The starting design is a 123-residue nanobody against a DZANK-type domain-containing protein from Chloroflexota.

Target: MQTCSRCKTVVSDEVVVCPTCQADLRKESTTAIALRQMQENPRVYAIHVAVSADACPACMAVEGTYLKDQVPTLPVEGCSNPNGCKCTYQPLLTEIFP

Starting design: QVQLVESGGGLVQAGGSLRLSCAASESLDSYNEAGWFRQAPGPEREFVATIDLKRDRTYYRNSVKGRFTISRDNAKNTVYLQMNNMKPEDTAVYYCAAMDYDGDDPGSYEYYWGQGTQVTVSS

Predicted complex (target, then binder):
């Protein structure tokens, strides 16, 4: 499942255009916005793709840490999970406040 | 959960070298990343060098790139930081960390820290 950042409509992973507001979800999903924010943040040195406990084989294949310009898109293409891709982006920060 | 013990810190003159070791109490294979952070006076620990334990890719803070090298020895469950051409601004407590991320709990970052080892670079 993915969420349009403009109108909050929830749609399946394969939907490209939000049926409510016509936003391009490849750019305007909450996941796409989060990735862009991490890529633009100088305090992020790398981005980790984290998988869920029930990750499908396609999702497990993309798990790992990436340079900011090499991060795979989410939702993962070819995901066989019946509820859709559950992978998330996690920022790796240059400074940690323990 | 893993216990981490750093060693190899101490006093070195500018231009000198030190090698830090981080011994893990168990295999690090179940973790996503391991590496080194450092803390000068202040509340933050800054990233120095990390290694993606699944892909063996390394990442370095820009100010240490070319001078520091992270590596690991899987047989010894140990991560190393070779520090060359050291500068006074490298003075800090160096912490080893192991990191685990959970896709089921976005934003849940688990850092497992060692106790730290002091590194002092005199001019």
């Amino acid at each position: 499942m993915q969420t349009c950042s403009r109108c909050k409509t929830v749609v399946s992973d394969e939907v490209v255009v939000c049926p409510t507001c016509q936003a391009d979800l490849r750019k305007e999903s909450t996941t796409a916005i989060a990735l862009r924010q991490m890529q633009e943040n100088p305090r992020v040195y790398a981005i980790h793709v984290a998988v869920s406990a029930d990750a499908c084989p396609a999702c497990m294949a993309v798990e790992g840490t990436y340079l900011k310009d090499q991060v795979p898109t989410l939702p993962v293409e070819g995901c066989s999970n019946p509820n859709g891709c559950k992978c998330t982006y996690q920022p790796l920060l240059t400074e940690i406040f323990p | 959960q893993v216990q981490l013990v750093e060693s190899g810190g101490g006093l070195v003159q500018a231009g000198g070298s030190l090698r830090l070791s981080c011994a893990a109490s168990e295999s690090l294979d179940s973790y996503n990343e391991a590496g080194w952070f450092r803390q000068a006076p202040g509340p933050e620990r800054e990233f120095v060098a990390t290694i993606d334990l699944k892909r063996d890719r390394t990442y370095y803070r820009n100010s240490v790139k070319g001078r520091f090298t992270i590596s690991r020895d899987n047989a010894k469950n140990t991560v190393y930081l070779q520090m060359n051409n050291m500068k006074p601004e490298d003075t800090a407590v160096y912490y080893c960390a192991a990191m685990d991320y959970d896709g089921d709990d976005p934003g849940s970052y688990e850092y497992y820290w060692g106790q730290g080892t002091q590194v002092t670079v005199s001019s």

Numbering is sequential along each chain and follows no antibody scheme. All structures and outcomes here are computed predictions, not lab results.

The nanobody lies across the target's strands and adjoining loops. CDR1 and CDR2 cover target Tyr45, His48 and the stretch from Glu63 to Leu67, while CDR3 reaches target Val51 to Ala53 and Thr88 to Leu92. Framework residues hold the target's tail, with Arg45 and Phe47 pairing backbone to backbone with target Ile96 and Thr94.

Each variant is made from the template, the best design so far, and its mutations carry forward only if it becomes the new template.

## D52N

In CDR2, Asp52 rests against target Thr65 and hydrogen-bonds to its backbone. The D52N variant is predicted to bind more weakly than the template. Asn52 still bonds to target Thr65, but binder Lys54 and Arg55 lose their packing against target Glu63 and Tyr66. The negative charge may help position these basic neighbours.

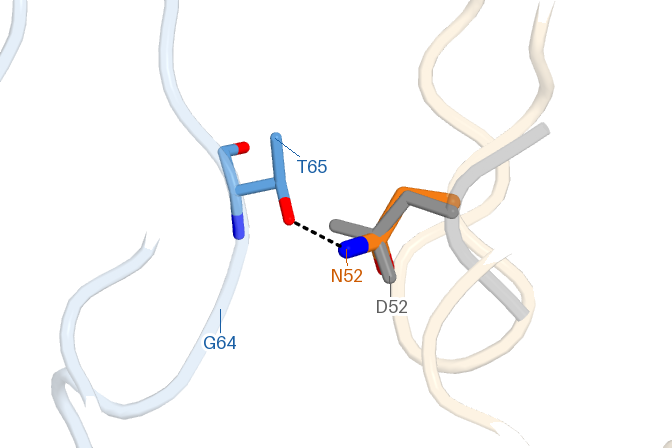
D52N beside target Gly64 and Thr65, with the old side chain gray, the new one orange and target residues blue. Each close-up shows one of several predicted models, with close polar atoms joined by dashes; the text counts only contacts that most of the models share.

## Y101F

In CDR3, Tyr101 lies against target His48 and Leu92. With Y101F in place, the target is engaged better in the model, and this variant becomes the template. Phe101 keeps both contacts and adds target Gln90, suggesting that the patch suits a ring without a polar hydroxyl.

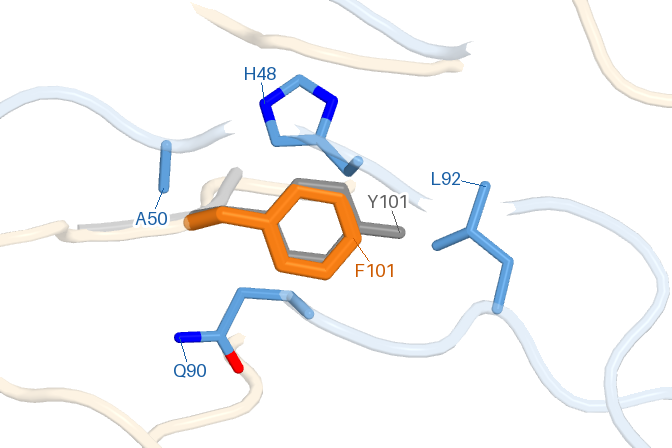
Y101F among target His48, Ala50, Gln90 and Leu92.

## R57Y, F101D, G103P

The binder is changed by R57Y, F101D and G103P. Arg57 grazes target Thr65 and Gln70, Phe101 covers the patch just described, and Gly103 shares a backbone hydrogen bond with target Val51. Predicted binding suffers.

Tyr57 and Asp101 make only glancing contact, Pro103 makes no stable contact, and binder Asp104 releases target Ser52 and Ala53. Both the lost ring and proline's constrained backbone could contribute.

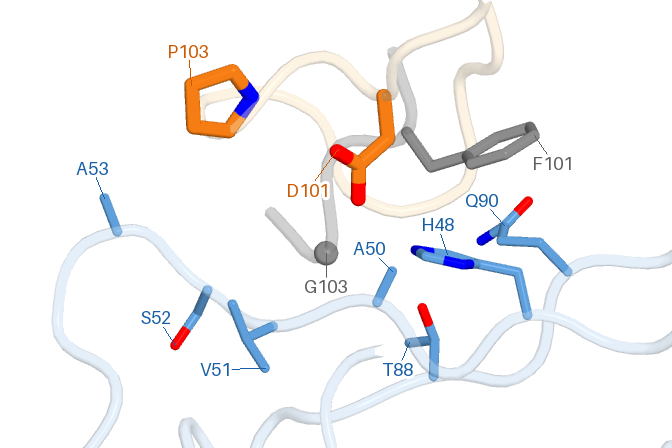
F101D and G103P near target His48, Val51 and Gln90.

## E33Y, D52Y, G103L

E33Y and D52Y replace residues that bond to target Thr65, and G103L replaces the partner of target Val51. Binding drops sharply, per the model.

Both tyrosines find contacts, Tyr33 with target His48, Thr65 and Leu92, and Tyr52 with target His48, Glu63 and Gly64. However, binder Asn32 loses target His48 and Glu63, and Leu103 lacks the backbone bond. The added bulk seems to displace more useful interactions than it supplies.

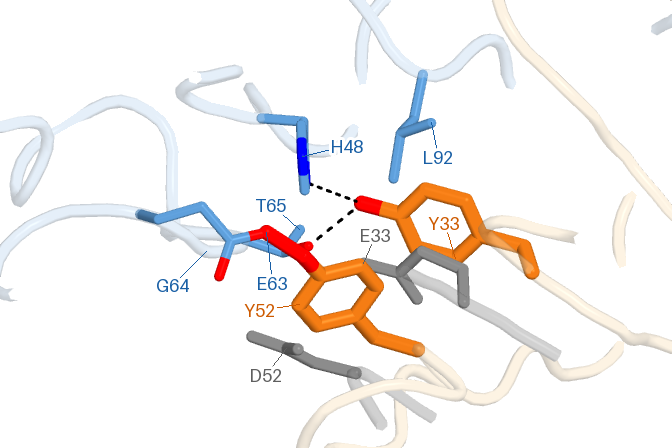
E33Y and D52Y around target His48, Glu63 and Thr65.

## G103Y

G103Y alone changes the glycine paired with target Val51. This variant's computed binding is weaker than the template's. Tyr103 lies against target Val51, Ser52 and Lys86 and bonds to the Lys86 backbone, but the original pairing disappears, as does binder Asp104's packing against target Ser52. Glycine probably permits a close backbone approach that larger residues prevent.

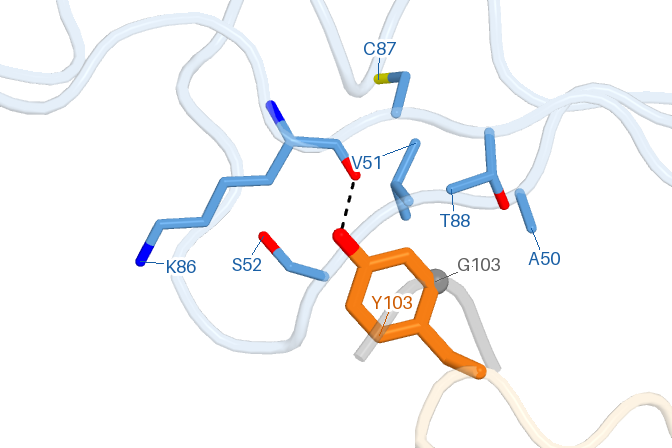
G103Y beside target Val51, Ser52 and Lys86.

## R55H

Binder Arg55 hydrogen-bonds to target Tyr66. With R55H in place, the target is predicted to be held about as well as before, and the template stays. His55 bonds to the backbone of target Glu63, and binder Arg57 to that of target Thr65, apparently an even trade.

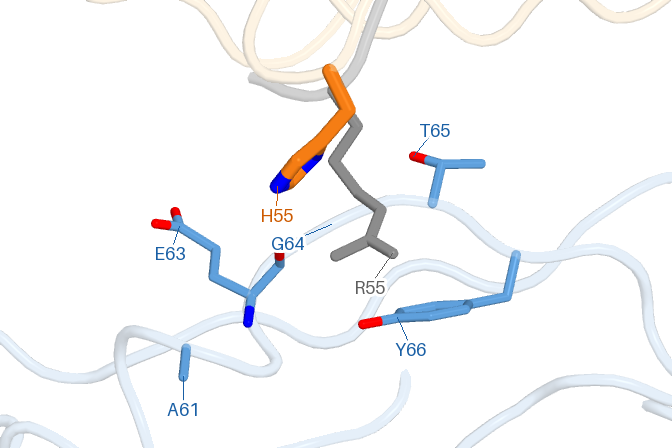
R55H near target Glu63, Thr65 and Tyr66.

## R57Y, Y59D, P106T

This variant combines R57Y, Y59D and P106T. Arg57 is peripheral, and Pro106 sits on target Thr88. Tyr59 nestles among target Tyr45, Ala46, Thr65, Tyr66 and Leu67, bonding to the Thr65 backbone. A large loss of predicted binding follows.

The variant cannot be placed reliably, so its contacts are unknown. Putting a charge in the tyrosine's largely nonpolar seat is a plausible cause, though it is not isolated.

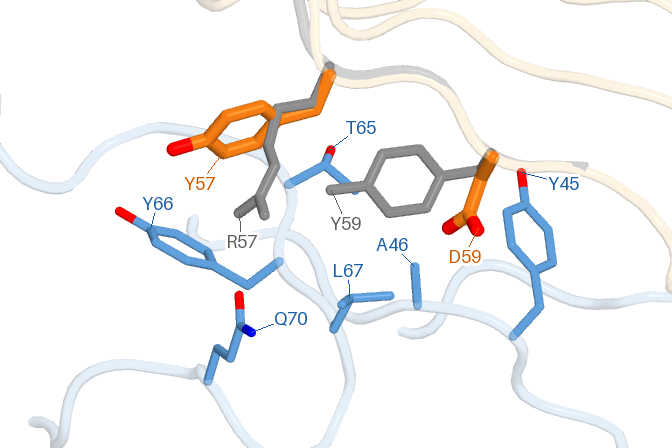
Y59D and R57Y laid onto the template's pose, near target Tyr45, Thr65, Leu67 and Gln70.

## N32H

N32H changes a CDR1 residue that hydrogen-bonds to target His48 and Glu63. Modelled binding holds steady, and the template is retained. His32 gives up the bond to target His48 but still packs against it and bonds to target Glu63, which appears sufficient.

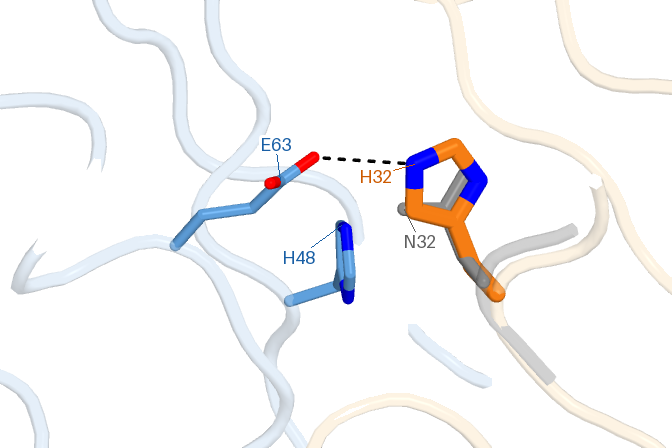
N32H with target His48 and Glu63.

## Y59L, D104A, Y109L

Y59L, D104A and Y109L alter the broadly packed Tyr59, the Asp104 that contacts target Ser52 and Ala53, and the Tyr109 that skims target Gln90 and Pro91. Binding is expected to be weaker than the template's.

Leu59 retains only target Tyr45 and Leu67, Ala104 disengages, and Leu109 brushes target Leu92. Hydrogen bonds to target Tyr45 and Val51 also go, so the cost may be spread over CDR2 and CDR3.

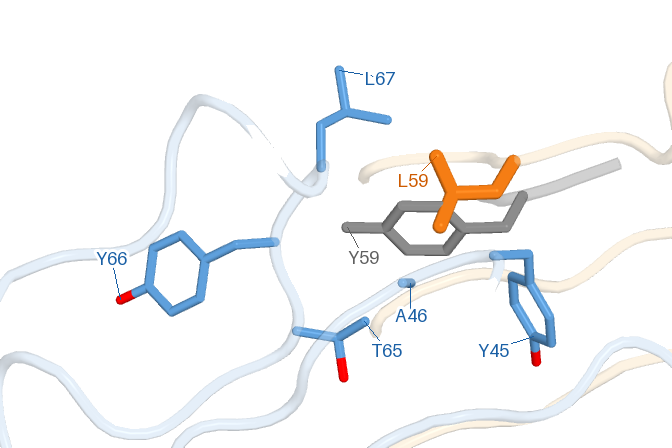
Y59L among target Tyr45, Ala46, Thr65 and Leu67.

## R55I, R57S, G107L

Arg55 bonds to target Tyr66, Arg57 grazes target Thr65 and Gln70, and the Gly107 backbone bonds to target Gln90. With R55I, R57S and G107L in place, predicted engagement is worse. Ser57 gains a bond to the target Thr65 backbone, but Ile55 hardly reaches the surface and Leu107 has no lasting contact. The lost polar contacts may outweigh the gains.

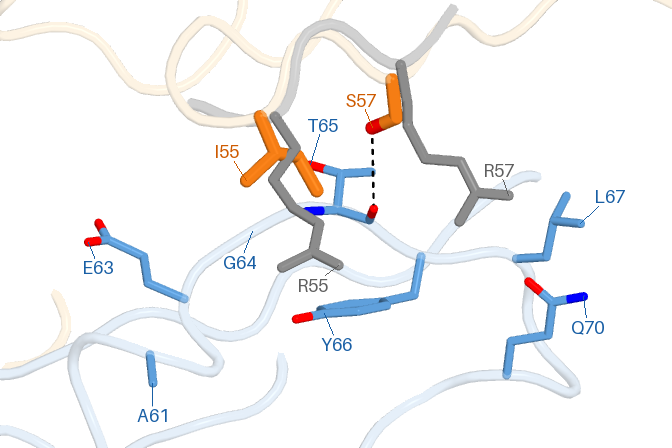
R55I and R57S near target Glu63, Thr65, Tyr66 and Gln70.

## T50W

The binder is changed by T50W, at a threonine that hydrogen-bonds to target Tyr45. Computed binding is impaired. Trp50 still bonds to that tyrosine and packs against it, but binder Glu33 and Asp52 lose their packing against target Thr65. The large indole probably disturbs the fit of its neighbours.

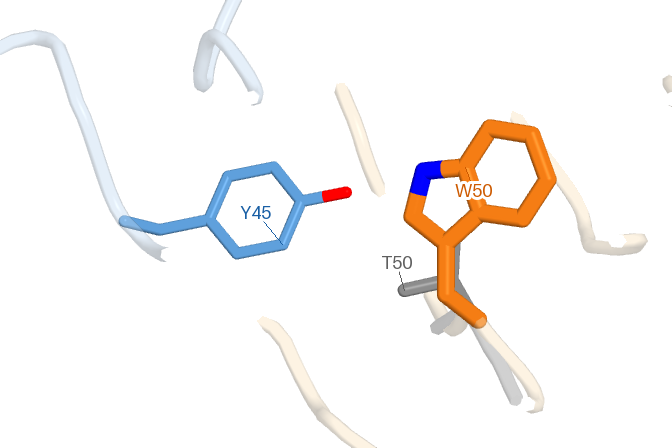
T50W against target Tyr45.

## N32H, E33V, R57G

N32H, E33V and R57G replace, respectively, a partner of target His48 and Glu63, a partner of target Thr65, and the peripheral arginine. Binding stays about level in the model, leaving the template unchanged.

His32 rests on target His48, Val33 makes faint contact and Gly57 no steady contact, while binder Asp52 gains a bond to target Thr65. The Glu33 and Arg57 side chains appear dispensable here.

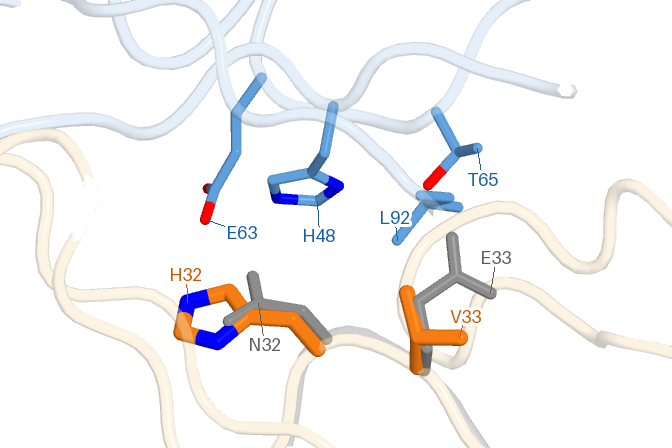
N32H and E33V near target His48, Glu63 and Thr65.

## E33V, R55H, Y109R

E33V and R55H change residues bonded to target Thr65 and Tyr66, and Y109R changes one that skims target Gln90 and Pro91. This variant's predicted binding is stronger, and it becomes the template.

Arg109 settles against target Gln90 and Pro91, His55 bonds to the target Glu63 backbone, and Val33 only brushes target Thr65. Binder Lys54 forms a salt bridge with target Glu63, although Asn32 and Gly107 lose bonds to target His48 and Gln90. Better packing at 109 and the removal of an acid at 33 could both help, but no single mutation can be credited.

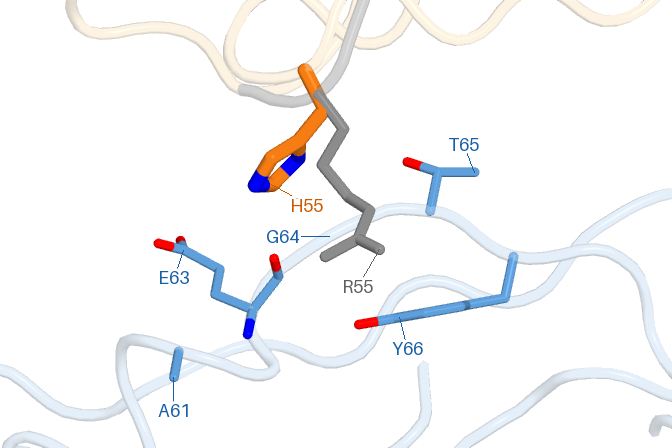
R55H beside target Glu63, Gly64, Thr65 and Tyr66.

## N32H, G103Y, D104Y

Asn32 contacts target His48 and Glu63, and Gly103 pairs with target Val51. Asp104 meets target Ser52 and Ala53 and now forms a salt bridge with target Lys86. With N32H, G103Y and D104Y in place, the target is engaged less well in the model.

His32 preserves the asparagine's contacts, but Tyr103 trades backbone pairing for packing and Tyr104 finds no stable partner. The CDR3 changes are the likelier cause, since G103Y also fares worse alone.

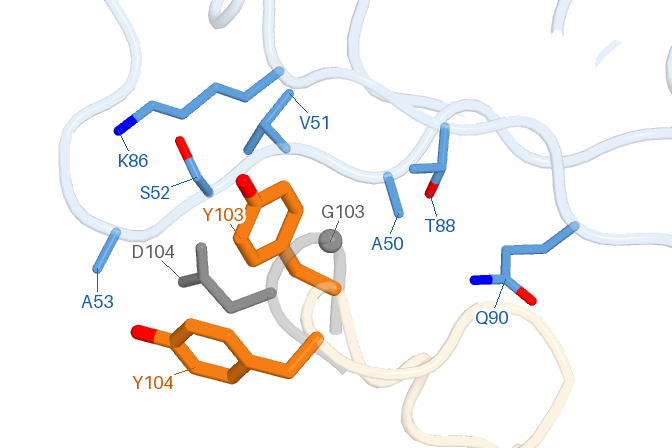
G103Y and D104Y near target Val51, Ser52, Ala53 and Lys86.

## T50L

T50L replaces the threonine that now both bonds to and packs against target Tyr45. The predicted result is severely impaired binding. Leu50 leaves that tyrosine and touches target Leu92 instead. Tryptophan keeps the hydrogen bond and costs less on the earlier template, so both polarity and small size probably matter here.

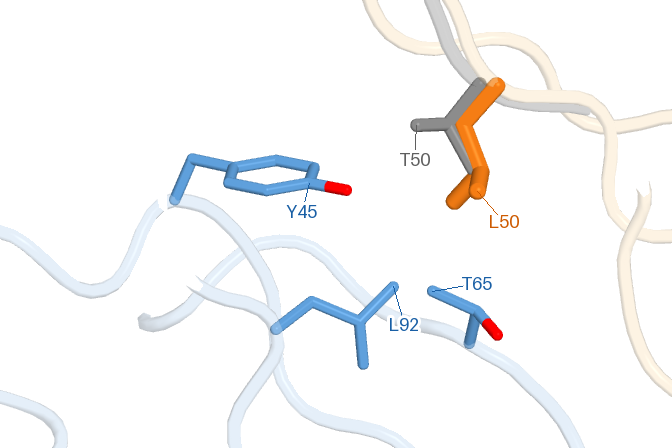
T50L with target Tyr45, Thr65 and Leu92.

## N32H with Val33, His55 and Arg109

N32H is tried on the current template, where Asn32 lies against target His48 and bonds to target Glu63. Binding is about the same, per the model, and the mutation is not kept. His32 reproduces both contacts, which likely explains the tolerance.

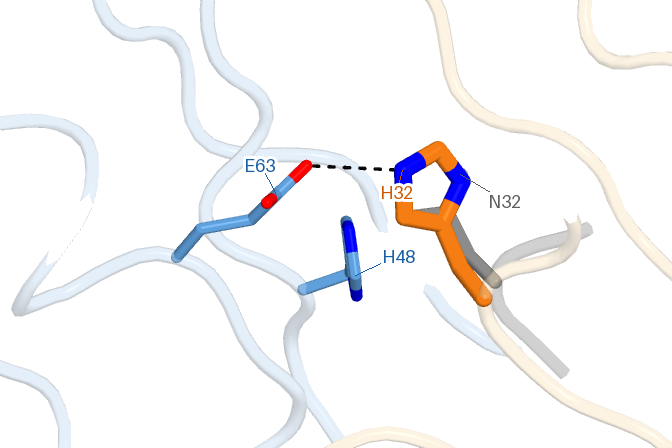
N32H beside target His48 and Glu63.

## Y59N, D104S, Y111F

Y59N, D104S and Y111F change the tyrosine seated between target Tyr45 and Leu67, the salt-bridge partner of target Lys86, and a ring resting on target Ile96. Computed binding is weaker than the template's.

Asn59 keeps only target Tyr45, and Ser104 just grazes target Ser52 and Lys86. Phe111 preserves its packing, so the other mutations are more likely responsible.

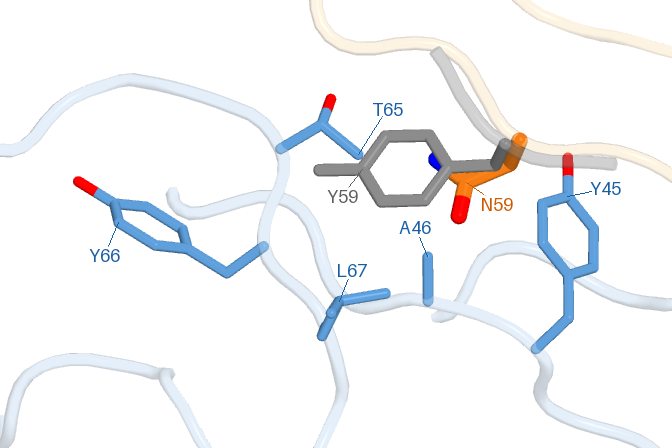
Y59N among target Tyr45, Thr65, Tyr66 and Leu67.

## T50R, D52S, R109K

Thr50 and Asp52 bond to target Tyr45 and Thr65, and Arg109 lies along target Gln90 and Pro91. With T50R, D52S and R109K in place, predicted engagement is far worse. No dependable pose emerges, so contacts cannot explain the result. A long, charged residue at 50 is one suspect, given how the other replacements there fare.

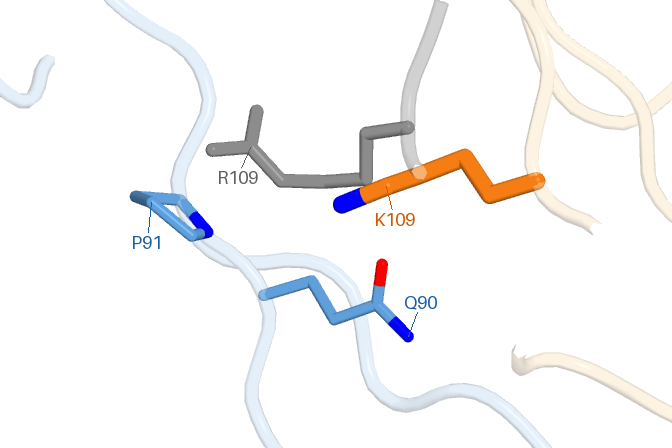
R109K laid onto the template's pose, beside target Gln90 and Pro91.

## The final design and what the target wants

The best design carries E33V, R55H, Y101F and Y109R. It is predicted to bind better than the starting design, with a confidently modelled interface.

Final design: QVQLVESGGGLVQAGGSLRLSCAASESLDSYNVAGWFRQAPGPEREFVATIDLKHDRTYYRNSVKGRFTISRDNAKNTVYLQMNNMKPEDTAVYYCAAMDFDGDDPGSREYYWGQGTQVTVSS

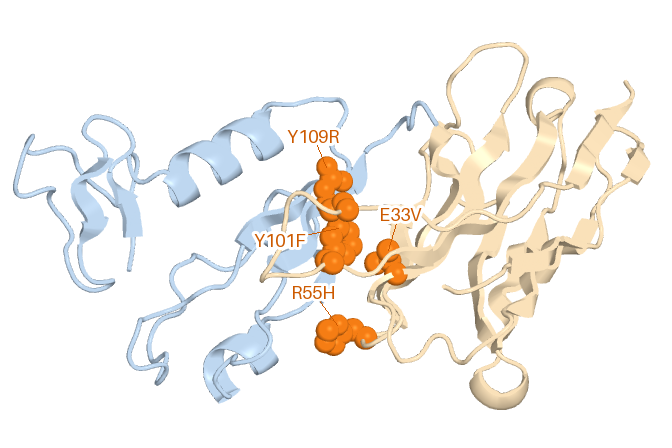
The final complex, with the target pale blue, the binder pale orange and the side chains that differ from the start as orange spheres.

In CDR2, the predictions favor a small hydrogen-bonding threonine at 50 facing target Tyr45, an aspartate at 52 against target Thr65, and a tyrosine at 59 that combines broad packing with bonds to the target backbone. In CDR3, they favor phenylalanine at 101 over target His48, Gln90 and Leu92, and glycine at 103 for pairing with target Val51. Binder Asp104 and Arg109 also look useful, though the evidence comes only from combined mutations.

The framework's hold on the target's tail, Thr94 to Pro98, persists but is untested by mutation. There is latitude at binder position 32, which accepts asparagine or histidine, and at 55, which accepts arginine or histidine. Positions 33 and 57 tolerate smaller residues in combination.

The predictions argue against bulky or purely nonpolar residues at 50, neutralizing Asp52, removing the rings at 59 or 101, and adding a side chain at 103. New contacts from larger residues tend not to repay the loss of existing hydrogen bonds and close packing.